# Nanobody design against an XRE family transcriptional regulator

The starting design was a 122-residue nanobody (VHH), modelled with its three CDRs and part of its framework against an XRE family transcriptional regulator from Hyphomicrobiales. All structures and binding effects here were computed, not measured. Numbering is sequential along each chain and follows no antibody scheme.

Target: MHIAYALRRENEMKPEDFTAWRERMGFNRVQAAEALGLSRNMPQRYEDGAAEIPLYIALACAALIRGIAPWPK

Starting design: QVQLVESGGGVVQAGGSLRLSCAASGSTSGATAMAWYRQAPGNVRRLVAAINVKSGKTNYEDSVRGRFTISRDNAENTVSLQMNSLKPEDTAIYYCNVLIIEKRKRSVSFSWGQGTQVTVSS

Backbone model:
């Protein structure tokens, strides 16, 4: 593996990945914000590439699509 | 609180069809989406199909698109999964759920059915 590939996080969540997740869940953007505990404009900012998607959002999306409730549930 | 009861599972030969049903009772306050998940032995539970409660928009995992259809009957408070062209890899326990968002509490929860076994023999 090249050092350049190691420096780029291969599992980075991209704008289109957020859109795919939201659509798979059956959410509009407001519902996605509510499910993730975000302000209403954050899903649009993620999907437009105006904000980078933090790792903890990617992990939350992975939990939600698997039907996992917030810890400690 | 919502209570869910699945039915319609069974054993079917590859290429066959089954229709799963999920009856919801109790309060649907905060219900955002209803869905079918499946869990094969040794694997995590995965989302198969979802339907938005307000818009009726449906979505499917790629492996079932064109073969499975999720639908909802608001009058009978039932969600169904029509499964056509079944394959052995569709063998799993199928679970119905409802996703509940309570905005004021900043909470998300799921109510689950008991599951119904689908076995597709080659």
């Amino acid at each position: 593996m090249h050092i350049a590939y190691a420096l780029r996080r291969e599992n980075e969540m991209k704008p289109e990945d957020f859109t795919a997740w939201r659509e798979r869940m059956g959410f509009n953007r407001v519902q996605a914000a509510e499910a993730l505990g975000l302000s209403r404009n954050m899903p649009q900012r993620y999907e437009d590439g105006a904000a980078e998607i933090p790792l903890y959002i990617a992990l939350a999306c992975a939990a939600l699509i698997r039907g996992i409730a917030p810890w400690p549930k | 609180q919502v209570q869910l009861v699945e039915s319609g599972g069974g054993v079917v030969q590859a290429g066959g069809s089954l229709r799963l049903s999920c009856a919801a009772s109790g309060s649907t306050s905060g219900a955002t989406a209803m869905a079918w998940y499946r869990q094969a032995p040794g694997n995590v539970r995965r989302l198969v199909a979802a339907i938005n409660v307000k818009s009726g928009k449906t979505n499917y995992e790629d492996s079932v698109r064109g073969r499975f259809t999720i639908s909802r009957d608001n009058a009978e408070n039932t969600v169904s999964l029509q499964m056509n062209s079944l394959k052995p890899e569709d063998t799993a326990i199928y679970y119905c759920n409802v996703l509940i968002i309570e905005k004021r509490k900043r909470s998300v929860s799921f109510s689950w059915g008991q599951g119904t076994q689908v076995t597709v023999s080659s």

The binder's CDR1 and CDR2 met the target between Glu23 and Gln31, while CDR3 lay across Phe27, Glu34, Ala35 and the stretch from Leu64 to Pro70. Framework residues Tyr37 and Trp112 contacted target residues Ile65 to Gly67. Each trial was compared with the best design so far, called the parent sequence.

Trial 1. N59K/R106W was predicted to reduce binding greatly. In CDR2, Asn59 had hydrogen-bonded to the backbone of target Glu23 and packed against Glu23 and Arg24, while Arg106 in CDR3 had no steady contact. The variant could not be placed with confidence. Lysine may have been repelled by Arg24, but the two substitutions could not be judged separately.

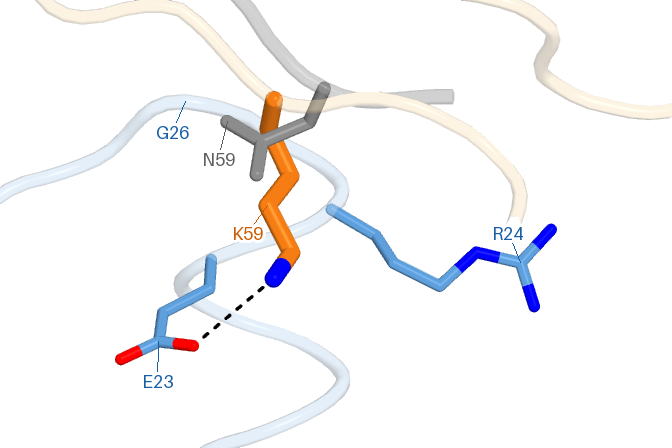
N59K beside target Glu23, Arg24 and Gly26, with the old side chain gray, the new one orange and target residues blue. Only one of the repeated predictions is pictured each time, with dashes for its possible hydrogen bonds; the description keeps to bonds found in a majority of the models.

Trial 2. Against the target, the T32L variant was predicted to perform on par with the parent sequence. Leucine at this CDR1 position packed against target Phe27 and Gln31 as threonine had, suggesting that the hydroxyl was dispensable. Elsewhere, binder Leu47 gained packing with target Arg24, and binder Lys103 lost its packing with Glu34. The substitution was not kept.

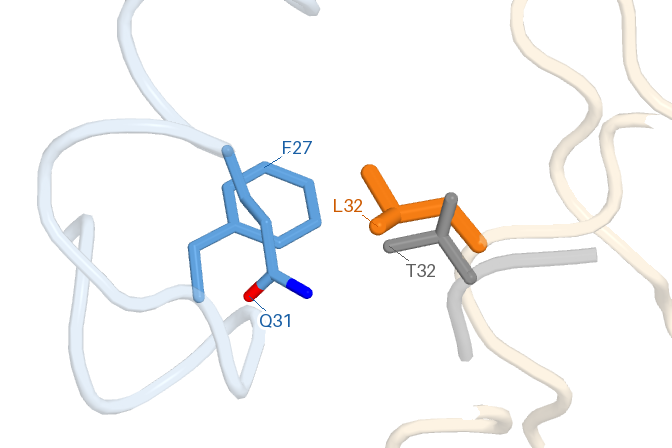
T32L with target Phe27 and Gln31.

Trial 3. The binder carrying K54E/F110I outperformed the parent sequence in predicted binding. In CDR2, Lys54 had made no steady contact, and glutamate just brushed target Gln31. In CDR3, Phe110 had covered target Leu64, Gly67 and Ile68, whereas isoleucine packed only on Gly67. Binder Leu47 gained packing with Arg24. A compact side chain may have sat more easily against the Gly67 loop, though either substitution could have supplied the gain. Both were carried forward.

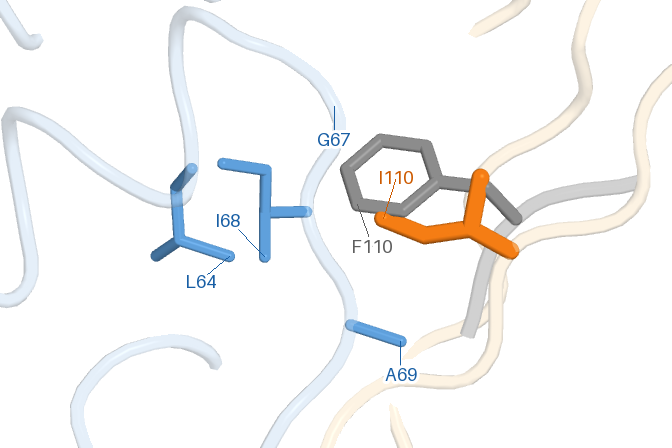
F110I with target Leu64, Gly67, Ile68 and Ala69.

Trial 4. For N59D/V108S, the prediction was a large loss of binding. No reliable pose emerged. Aspartate lacks the amide with which Asn59 could donate a hydrogen bond to the target's Glu23 backbone, and it brought a negative charge near that glutamate. Serine replaced a CDR3 valine that had packed on target Ala35 and Pro70. Either could have been responsible.

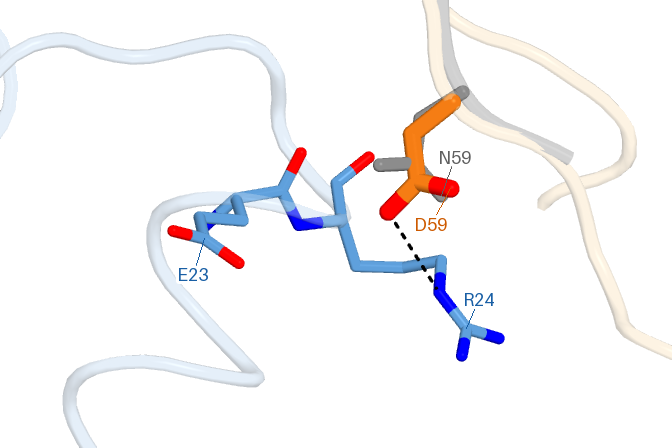
N59D with target Glu23 and Arg24.

Trial 5. The T32V/N97T variant performed far worse than the parent sequence in the predictions. Val32 kept the contact with target Phe27 but lost Gln31, and Thr97 in CDR3 lost asparagine's faint contact with target Gly67. These small changes hardly explained the drop. Since leucine had been tolerated at 32, the missing hydroxyl was an unlikely cause, leaving valine's shape or the change at 97.

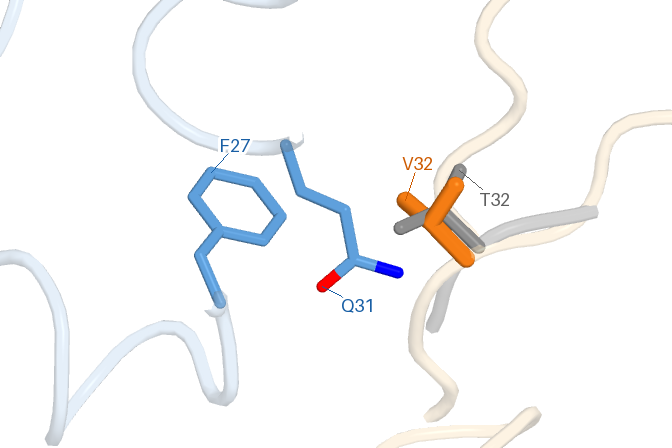
T32V with target Phe27 and Gln31.

Trial 6. Carrying E54W, the binder was predicted to underperform the parent sequence. Tryptophan only grazed target Gln31, as glutamate had. The contacts gave no clear cause, but a large aromatic ring with little to bury against may suit this polar edge less well than a carboxylate.

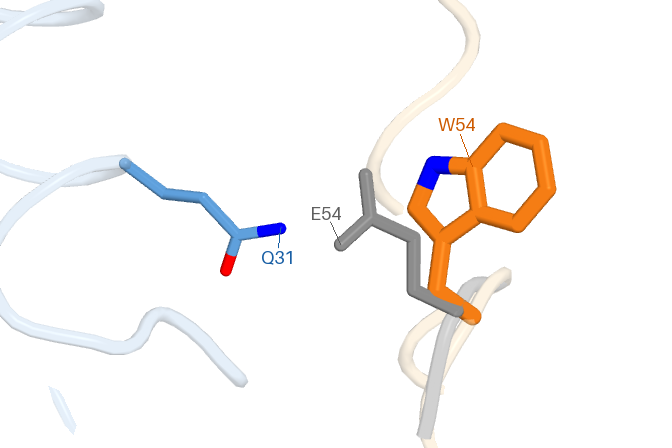
E54W with target Gln31.

Trial 7. S107D/I110T was predicted to weaken binding sharply. The model found no convincing placement. Ser107 in CDR3 had made no steady contact, while Ile110 had packed on target Gly67. A polar threonine may have spoiled that packing, or the added charge may have disturbed CDR3.

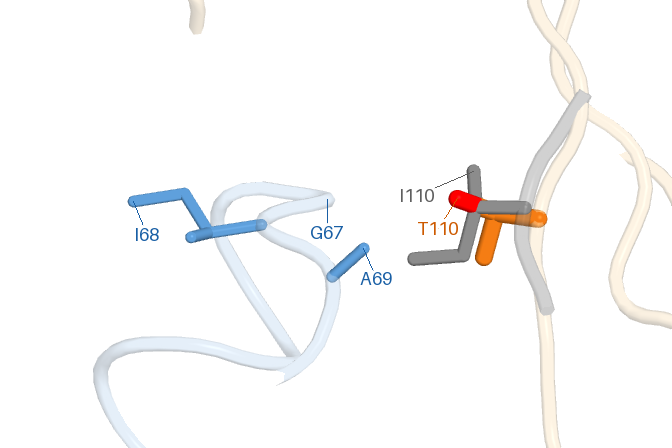
I110T, laid onto the earlier design's pose, with target Gly67, Ile68 and Ala69.

Trial 8. The I110Y variant was computed to bind worse than the parent sequence. Where isoleucine had packed on target Gly67, tyrosine also reached Leu64, Ile68 and Ala69 and hydrogen-bonded to the Leu64 backbone. However, binder Val108 lost its packing with target Pro70. The ring may have shifted neighbouring CDR3 residues, offsetting its extra contacts.

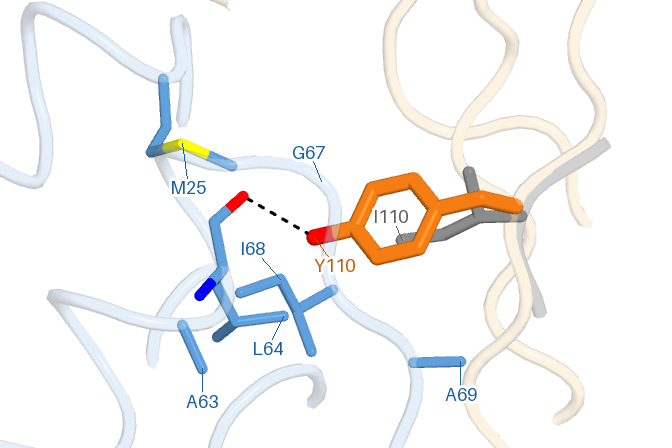
I110Y with target Met25, Ala63, Leu64, Gly67, Ile68 and Ala69.

Trial 9. With N97S/I110P, the binder fell far short of the parent sequence in predicted binding. Both original residues had touched target Gly67, Asn97 only lightly, and the variant's pose was too uncertain to read. Proline removes a backbone NH and restricts the chain, so it may have distorted CDR3, although serine could also have contributed.

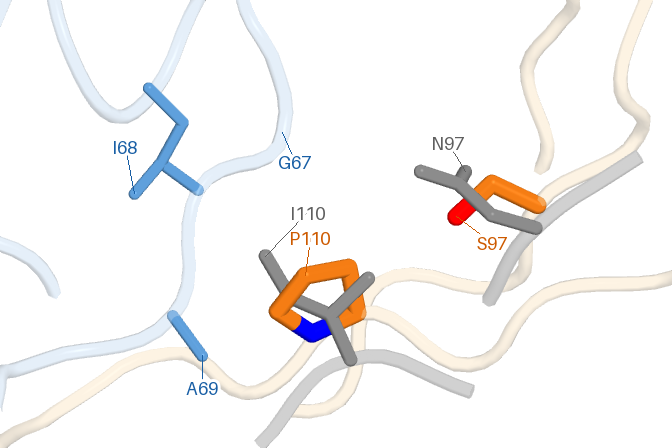
I110P and N97S with target Gly67, Ile68 and Ala69.

Trial 10. G30S/M34L was predicted to enhance binding. Neither CDR1 position had a steady target contact before or after, so any explanation was indirect. Serine is less flexible than glycine, and leucine may have altered packing beneath the loop, so either might have steadied CDR1. Both were carried forward. In the new parent sequence, Ile110 packed along target Gly67, Ile68 and Ala69.

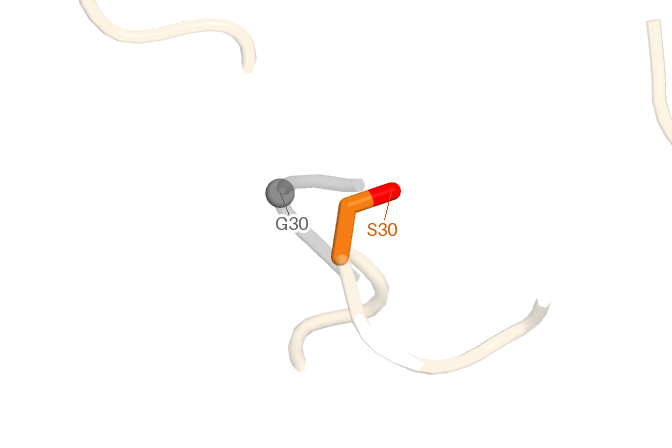
G30S, with no target residue close enough to be drawn.

Trial 11. Against the target, the N52G variant was predicted to do worse than the parent sequence. Asn52 in CDR2 had hydrogen-bonded to target Gln31 and the backbone of Gly26. Glycine made neither bond and merely brushed Gly26, suggesting that the amide helped anchor CDR2.

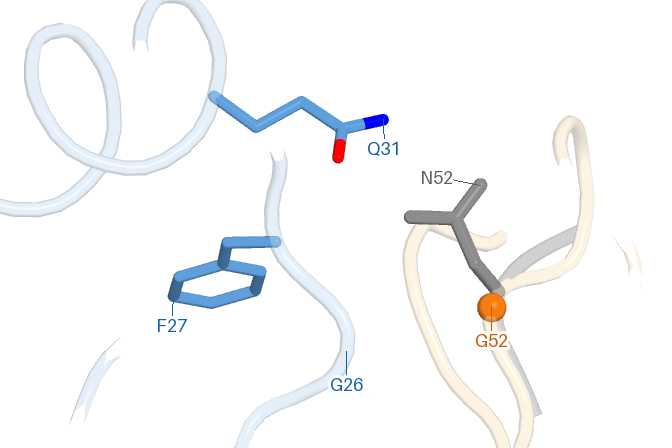
N52G with target Gly26, Phe27 and Gln31.

Trial 12. The binder carrying S109T/I110Y lagged far behind the parent sequence in predicted binding. Position 109 in CDR3 had no steady contact either way. Tyr110 kept isoleucine's packing and added a hydrogen bond to the target's Leu64 backbone. The framework gained some packing, but binder Tyr37 and Trp112 lost their hydrogen bonds to the backbones of target Ile65 and Gly67, respectively, and binder Arg46 came near the like-charged target Arg66. As in trial 8, the ring may have unsettled its surroundings, though threonine's share was unknown.

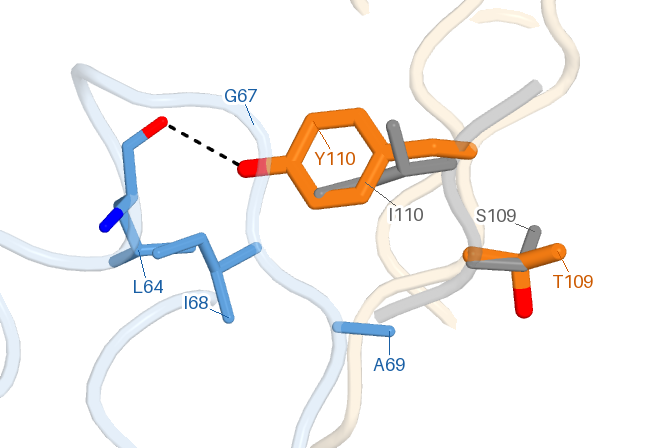
I110Y and S109T with target Leu64, Gly67, Ile68 and Ala69.

Trial 13. For N59G, the prediction was essentially no change in binding. Glycine lost the hydrogen bond to target Glu23 and kept only faint contact with Glu23 and Arg24. Binder Tyr37 moved its hydrogen bond from target Ile65 to Leu64, among other shifts. Asn59 therefore seemed dispensable, so the losses in trials 1 and 4 more likely came from the introduced side chains or the accompanying substitutions. Glycine was not kept.

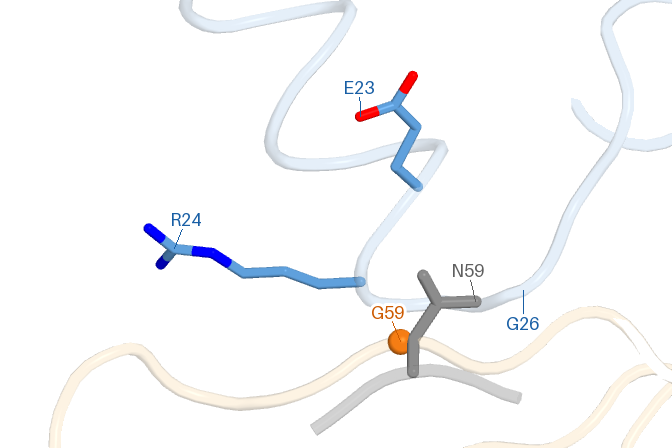
N59G with target Glu23, Arg24 and Gly26.

Trial 14. The N52Q/I110L variant was computed to perform far worse than the parent sequence. Gln52 hydrogen-bonded to the backbones of target Met25 and Gly26 but lost asparagine's bond to Gln31. Leu110 touched the same residues as isoleucine. Binder Thr32 lost its packing on target Phe27, and binder Leu47 lost its backbone hydrogen bond to Arg24. The longer amide may have displaced the binder, but a cost from leucine could not be excluded.

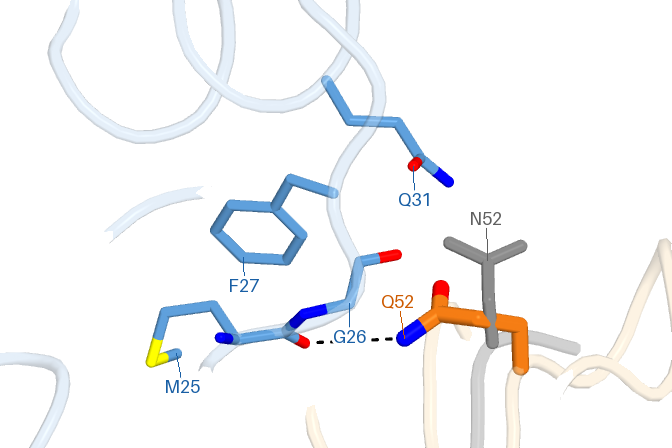
N52Q with target Met25, Gly26, Phe27 and Gln31.

Trial 15. Carrying A33I, the binder was predicted to outperform the parent sequence. Ala33 in CDR1 had only grazed target Met25, whereas isoleucine packed against Gly26 and Phe27. Binder Asn59 also gained a hydrogen bond to the backbone of target Arg24. The larger nonpolar side chain probably filled spare room beside the phenyl ring. It was carried forward.

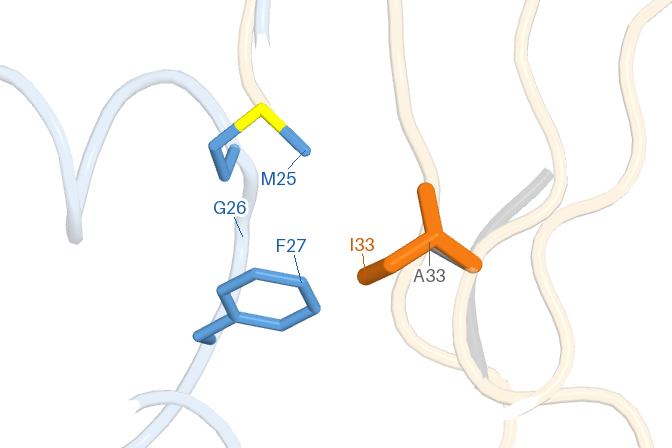
A33I with target Met25, Gly26 and Phe27.

Trial 16. L99N/S107N was predicted to reduce binding. In CDR3, Leu99 had packed on target Phe27, while asparagine only skimmed Met25 and Phe27. Position 107 went from brushing target Pro70 to a backbone-to-backbone hydrogen bond with Glu34. The backbones of binder Arg104 and Lys105 also bonded to Glu34, but Lys103 lost its packing there. The new bonds may not have repaid the lost nonpolar contact, although neither substitution was tested alone.

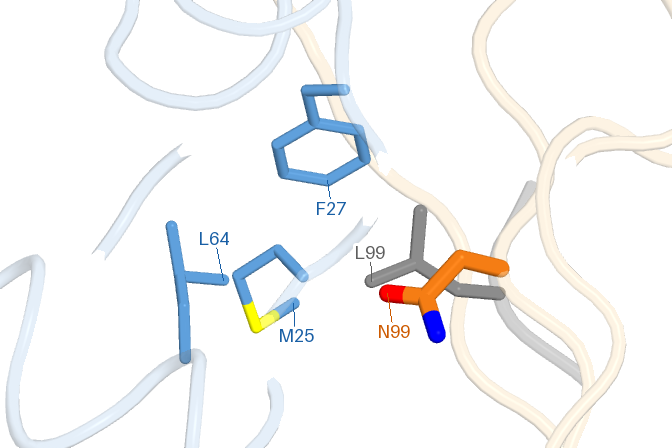
L99N with target Met25, Phe27 and Leu64.

The best design came from trial 15 and carried G30S/A33I/M34L/K54E/F110I. It was predicted to bind far better than the starting design, with a confidently modelled interface.

Final design: QVQLVESGGGVVQAGGSLRLSCAASGSTSSATILAWYRQAPGNVRRLVAAINVESGKTNYEDSVRGRFTISRDNAENTVSLQMNSLKPEDTAIYYCNVLIIEKRKRSVSISWGQGTQVTVSS

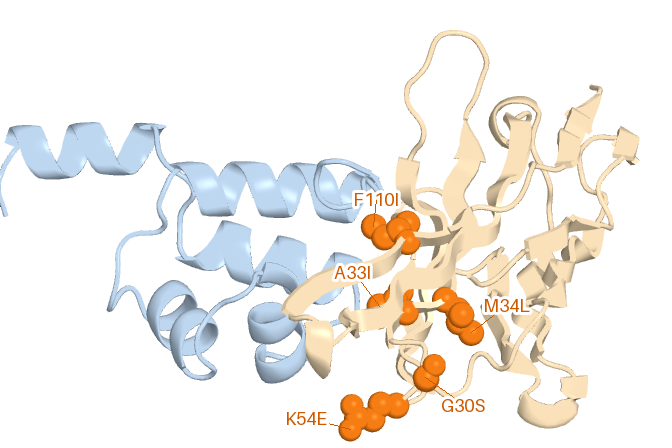
The whole final complex, with the target pale blue, the binder pale orange and side chains that differ from the start as orange spheres.

Against this target, the predictions favored nonpolar packing around its Phe27, supplied by binder Ile33 and Leu99 alongside threonine or leucine at 32. At the target's Gly26 and Gln31 they favored a short amide at binder position 52, with Glu54 also hydrogen-bonding to Gln31 in the final model. The target's Gly67 to Ala69 loop was best served by isoleucine at 110, flanked by backbone hydrogen bonds from Tyr37 and Trp112. Binder Ile101, Val108 and a Lys103 salt bridge covered target Glu34 and Ala35, though none was changed alone. Ser30 and Leu34 helped as a pair without steady contacts, and position 59 accepted asparagine or glycine.

The predictions disfavored glycine at 52, tryptophan at 54 and tyrosine at 110. Charge at 59, glutamine at 52, replacement of Asn97, polar residues at 99, 108 or 110, and proline or leucine at 110 also warranted caution, but were tested only in pairs.